# Ranking minibinder variants against a Bosea NIPSNAP family protein

The target was a NIPSNAP family containing protein from Bosea.

Target sequence: MIHQLRIYEIFERNKGAFHARFRDHAMRIMARHGFQIVAMWETASAGRTEFAYILAWPDNETRTAHWTTFLADPEWIEIKRVTSIEYGNLVGIVEDRIMTLTDYSPTGAISA

Starting minibinder: GAEERALRRIRELERELKEILKDPSPSLEAQEKIYDALLEILKEYKSKDLGWEVLHIIGTVIVKDPDAKSRALAAKHFQKIMADPDLEELFSV

The two are predicted to dock like this:
Amino acid sequence: MIHQLRIYEIFERNKGAFHARFRDHAMRIMARHGFQIVAMWETASAGRTEFAYILAWPDNETRTAHWTTFLADPEWIEIKRVTSIEYGNLVGIVEDRIMTLTDYSPTGAISA
Amino acid sequence: GAEERALRRIRELERELKEILKDPSPSLEAQEKIYDALLEILKEYKSKDLGWEVLHIIGTVIVKDPDAKSRALAAKHFQKIMADPDLEELFSV
Repeated sequence: MIHQLRIYEIFERNKGAFHARFRDHAMRIMARHGFQIVAMWETASAGRTEFAYILAWPDNETRTAHWTTFLADPEWIEIKRVTSIEYGNLVGIVEDRIMTLTDYSPTGAISA
Repeated sequence: GAEERALRRIRELERELKEILKDPSPSLEAQEKIYDALLEILKEYKSKDLGWEVLHIIGTVIVKDPDAKSRALAAKHFQKIMADPDLEELFSV
């Protein structure tokens, strides 16, 4: 089992649209493509607003395959196109880290 | 104009791709020629509207086509397009 940390720069001027897109569309389409979302956070640090979330994957092959089918989903492509026209870009810089759980991590905190 | 001609060519390529995929054993070589032609149009014109159209065409094959080899080829070309540095600006979201 591996984990993937995603950190998005989001913008105060349009983060309501970002949250609506993620909450109302991205989550269900991700679920359709086998994503397992562990948790999602908003934070502000270093002069920017961030949306962070953790995904769980059985292995890298599954992660790559499901990311490809998610990003290629015609419904998701259409949603991104429409929000890009109406609100501009909702996401700025993206940070992406593939992580392995340490053997001393508390059980049940992020893996279930 | 040029964008209208490019869109017309993209729709021709889409129709050709759909015909290829109706075959019980769809030609991978014929499909690859379609994906290469779509990428060339995006590189030549570099329009966001055309970019969304091309992604939608290829994405539909990845998600909905019954042939596993056709889905895999489409996925390879989708990833190639999304990773192309010349096209990066088209797909910012």

All structures and binding effects here came from computation, with nothing measured in a lab.

## Trial 1: Ile62 to Arg and Gln79 to Met

Mutating binder Ile62 to Arg and Gln79 to Met greatly reduced predicted binding. In the starting design, Ile62 on helix 3 rested against target Ala72, while Gln79 on helix 4 packed against and hydrogen-bonded to target Thr68. The variant could not be placed reliably. A long, charged side chain probably suited alanine's methyl group poorly, and methionine lacked glutamine's hydrogen-bonding amide, but their effects were not separated.

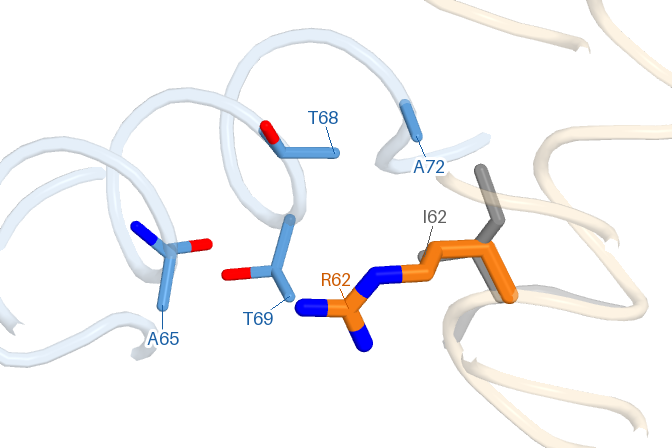
Ile62 to Arg, laid onto the earlier pose near target Ala65, Thr68, Thr69 and Ala72, with the old side chain gray, the new one orange and target residues blue. These views use one predicted model apiece and draw its polar contacts as dashes; the description keeps to bonds found in a majority of the models.

## Trial 2: Leu55 to Lys and Phe78 to Met

With Leu55 changed to Lys and Phe78 to Met, the binder was predicted to bind far worse than the start, which remained the incumbent. Leu55 on helix 3 had grazed target Ile77, and Phe78 on helix 4 had lain against target Leu71 and Ala72. No dependable pose emerged. Either adding charge beside this nonpolar surface or removing the ring could have been responsible.

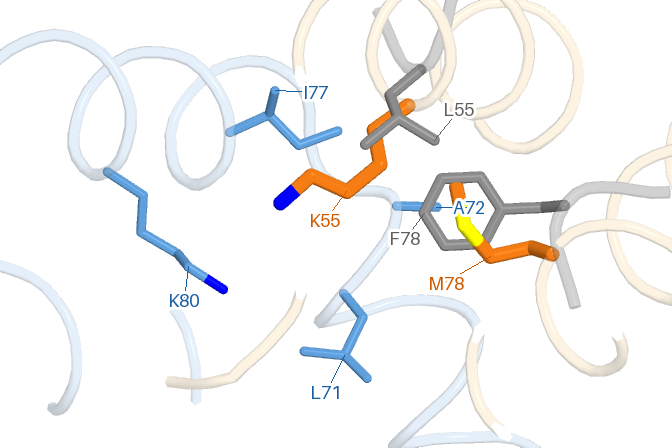
Phe78 to Met and Leu55 to Lys, with target Leu71, Ala72, Ile77 and Lys80.

## Trial 3: Phe78 to Tyr

Phe78 to Tyr, on its own, sent computed binding sharply down and left the binder's placement uncertain. Tyrosine added only a hydroxyl to the ring, suggesting that the site by target Leu71 and Ala72 lacked either room or a hydrogen-bond partner for it.

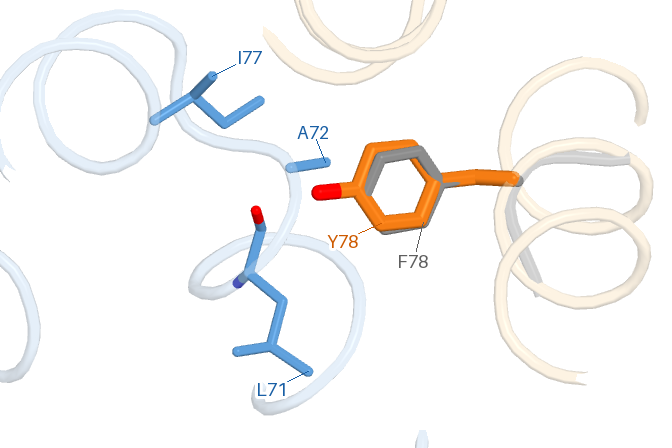
Phe78 to Tyr, laid onto the earlier pose beside target Leu71, Ala72 and Ile77.

## Trial 4: Phe78 to Val

Phe78 to Val was predicted to weaken binding. Valine touched target Thr68 and Ala72 but missed Leu71, and binder Ile62 lost its contact with Ala72. In the binder's terminal loop, Phe91 picked up target Leu71 and the Ser92 backbone hydrogen-bonded to target Lys80. Those gains apparently did not replace the broad face of the ring.

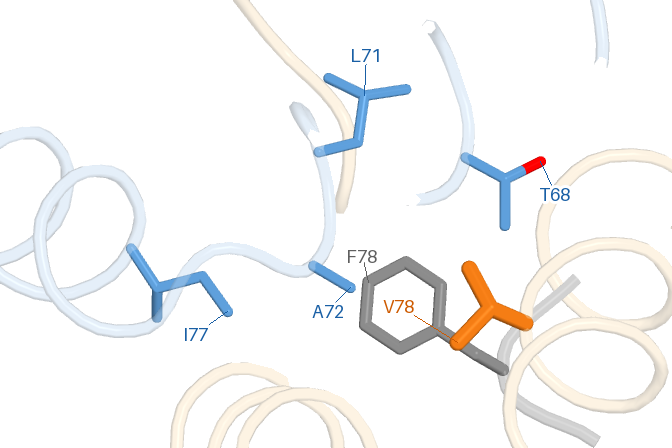
Phe78 to Val, with target Thr68, Leu71, Ala72 and Ile77.

## Trial 5: Ser92 to Lys

Ser92 to Lys improved predicted binding, and this variant became the incumbent. The serine, in the terminal loop, had hydrogen-bonded to target Asn89. Lysine gave up that bond and only brushed target Asn89, Val91, Gly92 and Val94. Its longer reach may have suited this stretch, although such light contacts did not clearly explain the gain.

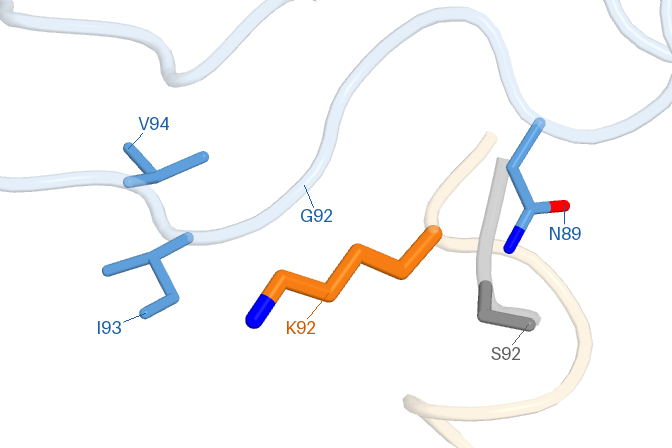
Ser92 to Lys, with target Asn89, Gly92, Ile93 and Val94.

## Trial 6: Phe78 to Gln

Phe78 to Gln made the Lys92 incumbent much less likely to bind, by the model. The ring against target Leu71 and Ala72 was gone, and the prediction settled on no trustworthy arrangement. A flexible, polar amide was presumably a poor partner for those hydrocarbon side chains.

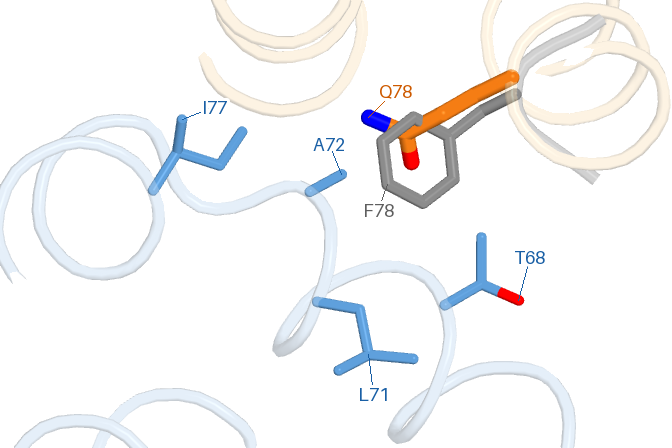
Phe78 to Gln, laid onto the earlier pose near target Thr68, Leu71, Ala72 and Ile77.

## Trial 7: Leu39 to Tyr

Leu39 to Tyr left predicted binding essentially unchanged, so leucine stayed. Neither side chain at this helix 2 position kept up any contact with the target, which probably explained why a larger, aromatic residue mattered so little.

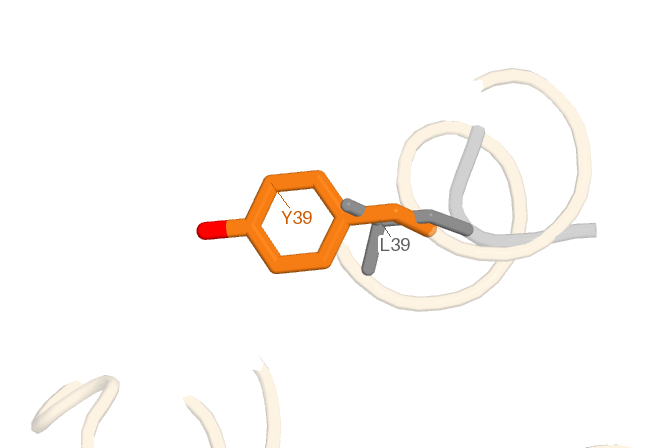
Leu39 to Tyr, with no target residue close enough to draw.

## Trial 8: Phe78 to Tyr and Phe91 to Trp

Combining Phe78 to Tyr with Phe91 to Trp reduced predicted binding severely. The binder took a different pose, in which Tyr78 left target Leu71 and Ala72, hydrogen-bonded to target Arg63 and Asp96, and leaned on Asp96 and Ile98. Binder position 91 went from skimming target Lys80 to lying against Val94. Tyr78 alone had already been costly in trial 3, and tryptophan did not rescue it.

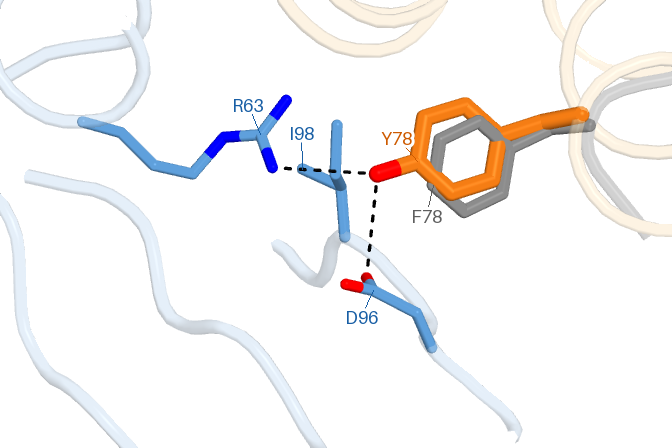
Phe78 to Tyr, with the old binder laid onto the new pose by target Arg63, Asp96 and Ile98.

## Trial 9: Phe78 to Leu

After Phe78 to Leu, computed binding fell steeply. Like valine, leucine met target Thr68 and Ala72 and missed Leu71, while binder Val63 gained a contact with Ala72. Hydrophobicity alone thus seemed insufficient, and the shape of the plain phenyl ring probably mattered. The contacts did not explain why this drop was larger than valine's.

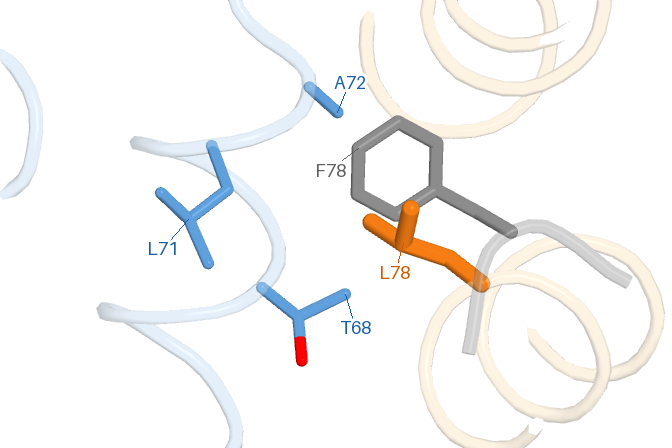
Phe78 to Leu, with target Thr68, Leu71 and Ala72.

## Trial 10: Glu32 to Ala

The Glu32 to Ala variant was predicted to bind better and became the incumbent, carrying Ala32 and Lys92. Position 32 on helix 2 had no persistent target contact before or after. Elsewhere, binder Lys48 gained a hydrogen bond to target Asn89, and binder Met82 and Phe91 settled against target Thr68 and Leu71, respectively. Any benefit was presumably indirect, perhaps through alanine's preference for helices or the removal of a negative charge.

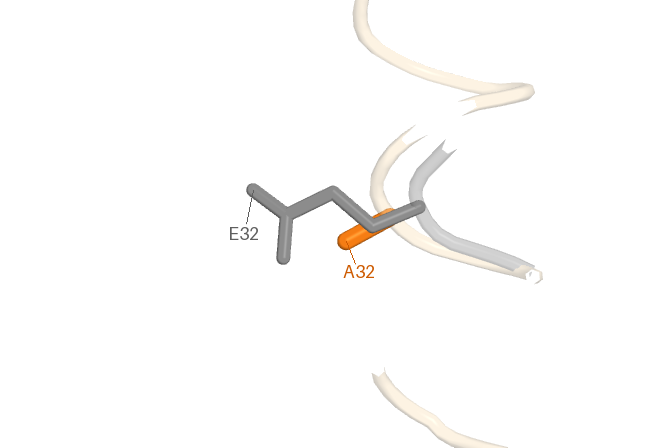
Glu32 to Ala, with no target residue near enough to show.

## Trial 11: Lys48 to Ala and Phe91 to Tyr

Lys48 to Ala together with Phe91 to Tyr lowered computed binding. Alanine on helix 3 could not keep the hydrogen bond to target Asn89, and position 91 exchanged packing against target Leu71 for a backbone hydrogen bond to Lys80.

Binder His56, Val63 and Glu89 gained contacts with target Ile77, Ala72 and Val94, respectively. However, binder Met82 left target Thr68, Lys92 left target Val94, and Val93 lost its backbone bond to target Arg21. Neither mutation could be blamed individually for this rearrangement.

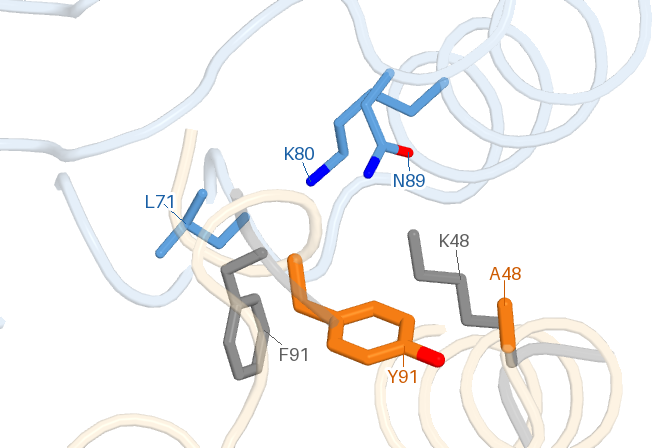
Phe91 to Tyr and Lys48 to Ala, with target Leu71, Lys80 and Asn89.

## Trial 12: His56 to Ile

His56 to Ile made no appreciable difference to predicted binding and was not kept. On helix 3, histidine had rested on target Pro74, whereas isoleucine lay against target Ile77. One nonpolar partner appeared to be worth about as much as the other.

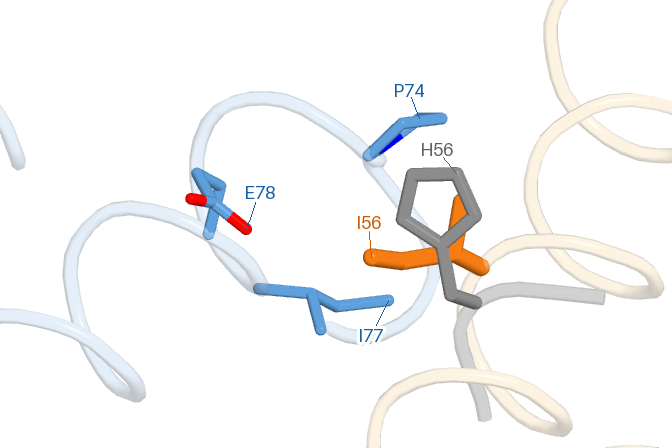
His56 to Ile, with target Pro74, Ile77 and Glu78.

## Trial 13: Trp52 to Phe and Ile62 to Val

Trp52 to Phe plus Ile62 to Val was predicted to strengthen binding, and both joined Ala32 and Lys92 in the incumbent. These smaller helix 3 residues kept their target partners: Ile77, Lys80 and Arg81 for Phe52, and Ala72 for Val62.

Binder Lys48 added a hydrogen bond to target Ser84, and binder Leu55 and Val63 packed against target Ile77 and His33, respectively, though binder Val93 came away from target Lys80. Trimming bulk may have let the helix seat more closely, but the credit belonged to the pair.

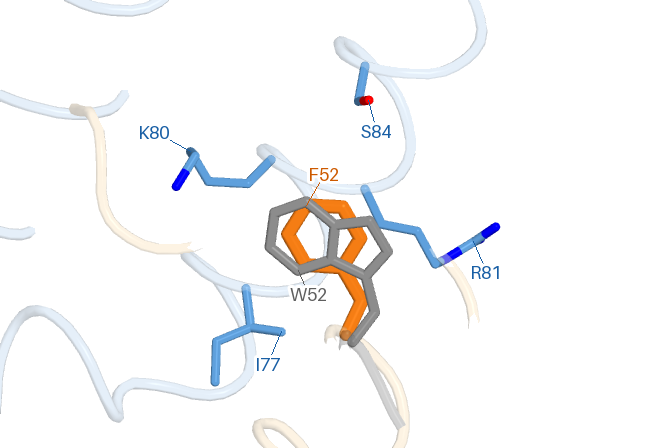
Trp52 to Phe, with target Ile77, Lys80, Arg81 and Ser84.

## Trial 14: Phe52 to Tyr

With Phe52 mutated to Tyr, computed binding stayed about level, and the incumbent kept phenylalanine. Both rings lay against target Ile77, Lys80 and Arg81. Unlike position 78, this site tolerated a hydroxyl, perhaps because lysine and arginine offered polar tips as well as hydrocarbon stems.

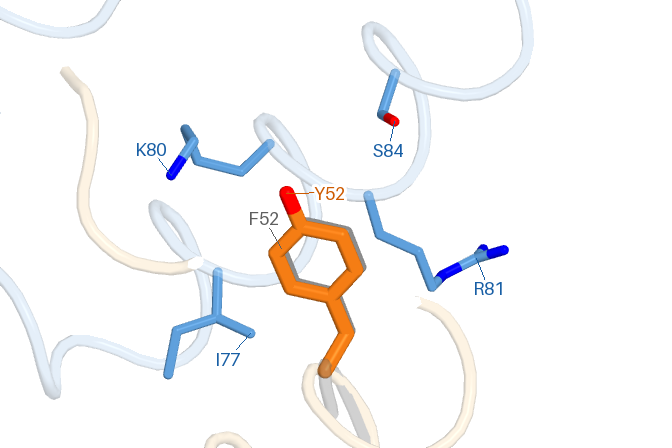
Phe52 to Tyr, with target Ile77, Lys80, Arg81 and Ser84.

## Trial 15: Phe52 to Trp and Gly59 to Ala

Pairing Phe52 to Trp with Gly59 to Ala gave a design predicted to bind far worse. Tryptophan retained target Ile77, Lys80 and Arg81. Gly59 on helix 3 had only skirted target Ala72 and Pro74, whereas alanine pressed on Ala72, and the pose shifted.

Binder Val93 gained target Lys80 and Ser84, but binder Lys48, His56 and Val63 lost their respective contacts with target Ser84, Pro74 and His33. Since earlier incumbents had accommodated Trp52, crowding by the new methyl group was plausible, although this trial did not isolate it.

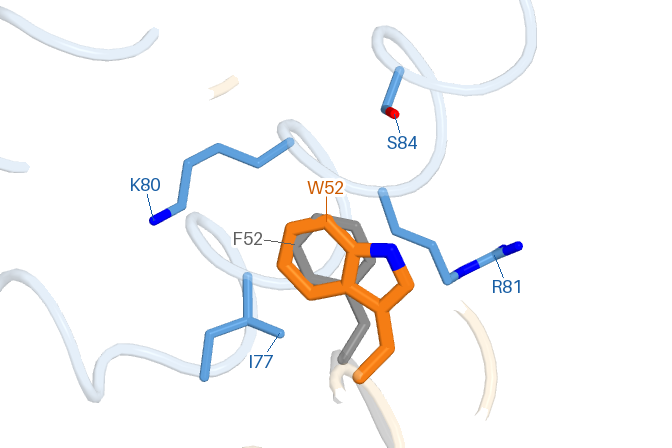
Phe52 to Trp, with target Ile77, Lys80, Arg81 and Ser84.

## Trial 16: Gly59 to Asp

Gly59 to Asp caused a large drop in predicted binding. In a shifted pose, aspartate sat against target Thr64 and Ala65, hydrogen-bonding to the former and to the latter's backbone. Binder Phe52 left target Lys80 and met Leu71 and Ala72, binder Val62 reached target Asn60, and binder Lys48 lost its bonds to target Ser84 and Asn89. As with the alanine variant, the movement suggested that the incumbent's pose left little room for a side chain here.

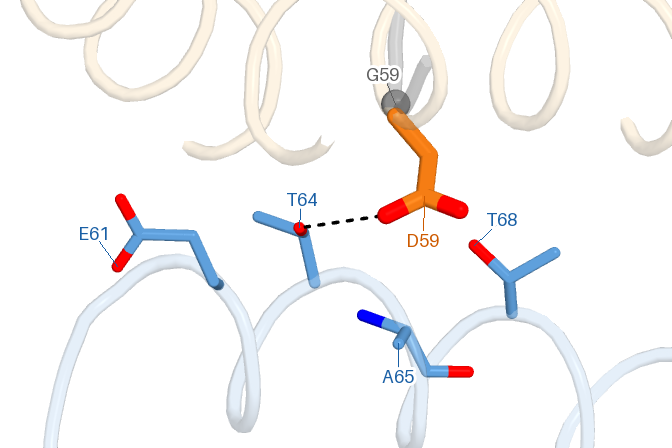
Gly59 to Asp, with the old binder laid onto the new pose near target Glu61, Thr64, Ala65 and Thr68.

## Trial 17: His56 to Tyr

The His56 to Tyr variant was about as likely to bind as the incumbent, by the model, so histidine remained. Tyrosine kept target Pro74 and also reached Ile77, while binder Lys64 gained a contact with Pro74. The position seemed accommodating, but the extra packing brought no clear benefit.

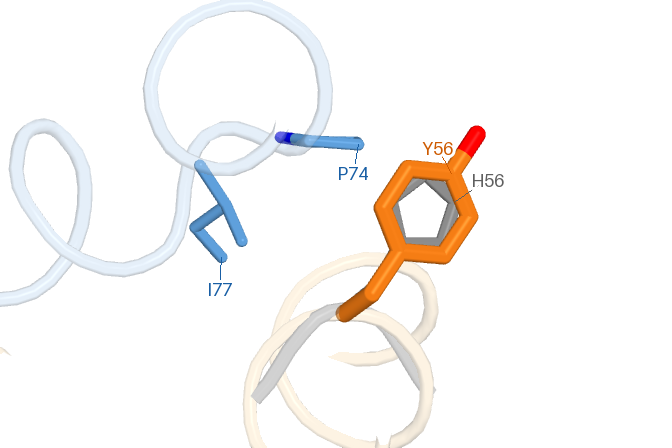
His56 to Tyr, with target Pro74 and Ile77.

## Trial 18: Leu55 to Arg and Lys92 to Leu

Mutating Leu55 to Arg and Lys92 to Leu reduced predicted binding. Arg55 made only glancing contact with target Ile77, where leucine had packed, and binder Phe52 lost Ile77 altogether. Leu92 preserved the backbone bond to target Lys80 and the contact with target Val91, but lacked lysine's packing against target Val94 and its hydrogen bond to the target Gly92 backbone. Charge beside a nonpolar patch, loss of the lysine amine, or both could have accounted for the decline.

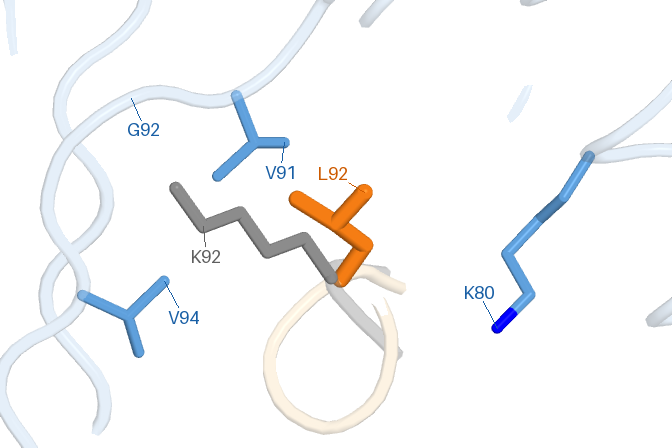
Lys92 to Leu, with target Lys80, Val91, Gly92 and Val94.

## The overall best: Glu32 to Ala, Trp52 to Phe, Ile62 to Val and Ser92 to Lys

The trial 13 design ranked highest. It was predicted to bind far better than the start, with a confidently modelled interface.

Final sequence: GAEERALRRIRELERELKEILKDPSPSLEAQAKIYDALLEILKEYKSKDLGFEVLHIIGTVVVKDPDAKSRALAAKHFQKIMADPDLEELFKV

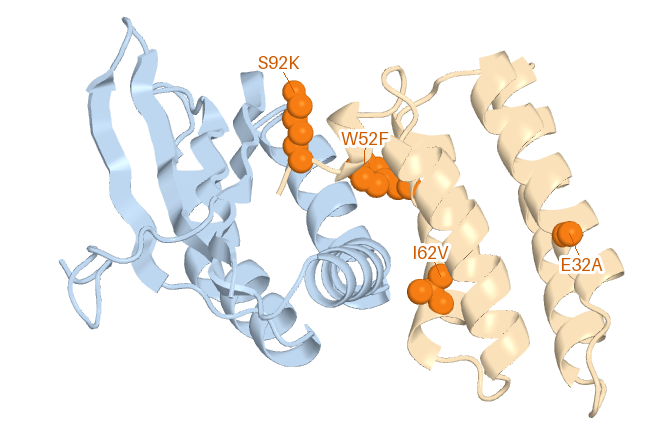
The whole final complex, with the target pale blue, the binder pale orange and side chains that differ from the start as orange spheres.

## What this target wanted from a binder

The predictions favored closely fitted nonpolar side chains along target Leu71, Ala72, Pro74 and Ile77. On the binder, that meant Phe78 above all, an aromatic ring at 52 (Phe or Tyr, alongside Val62), Leu55, Val63 and glycine at 59. Position 56 accepted His, Ile or Tyr.

Around that core, the favored design placed binder Gln79 and Met82 on target Thr68 and binder Phe91 on target Leu71. Binder Lys48 donated hydrogen bonds to target Ser84 and Asn89, and Lys92 reached the target Gly92 backbone. Binder Val93, never mutated, nestled among target Tyr8, Phe22, Met30, Trp67, Phe70 and Trp76. Away from the interface, Ala32 was preferred to glutamate.

The models argued most clearly against replacing binder Phe78, even conservatively, or putting aspartate at 59. Alanine at 59, positive charge at 55 or 62, and the replacements tried for Lys48, Gln79, Phe91 and Lys92 also looked unfavorable, though that evidence came only from paired mutations.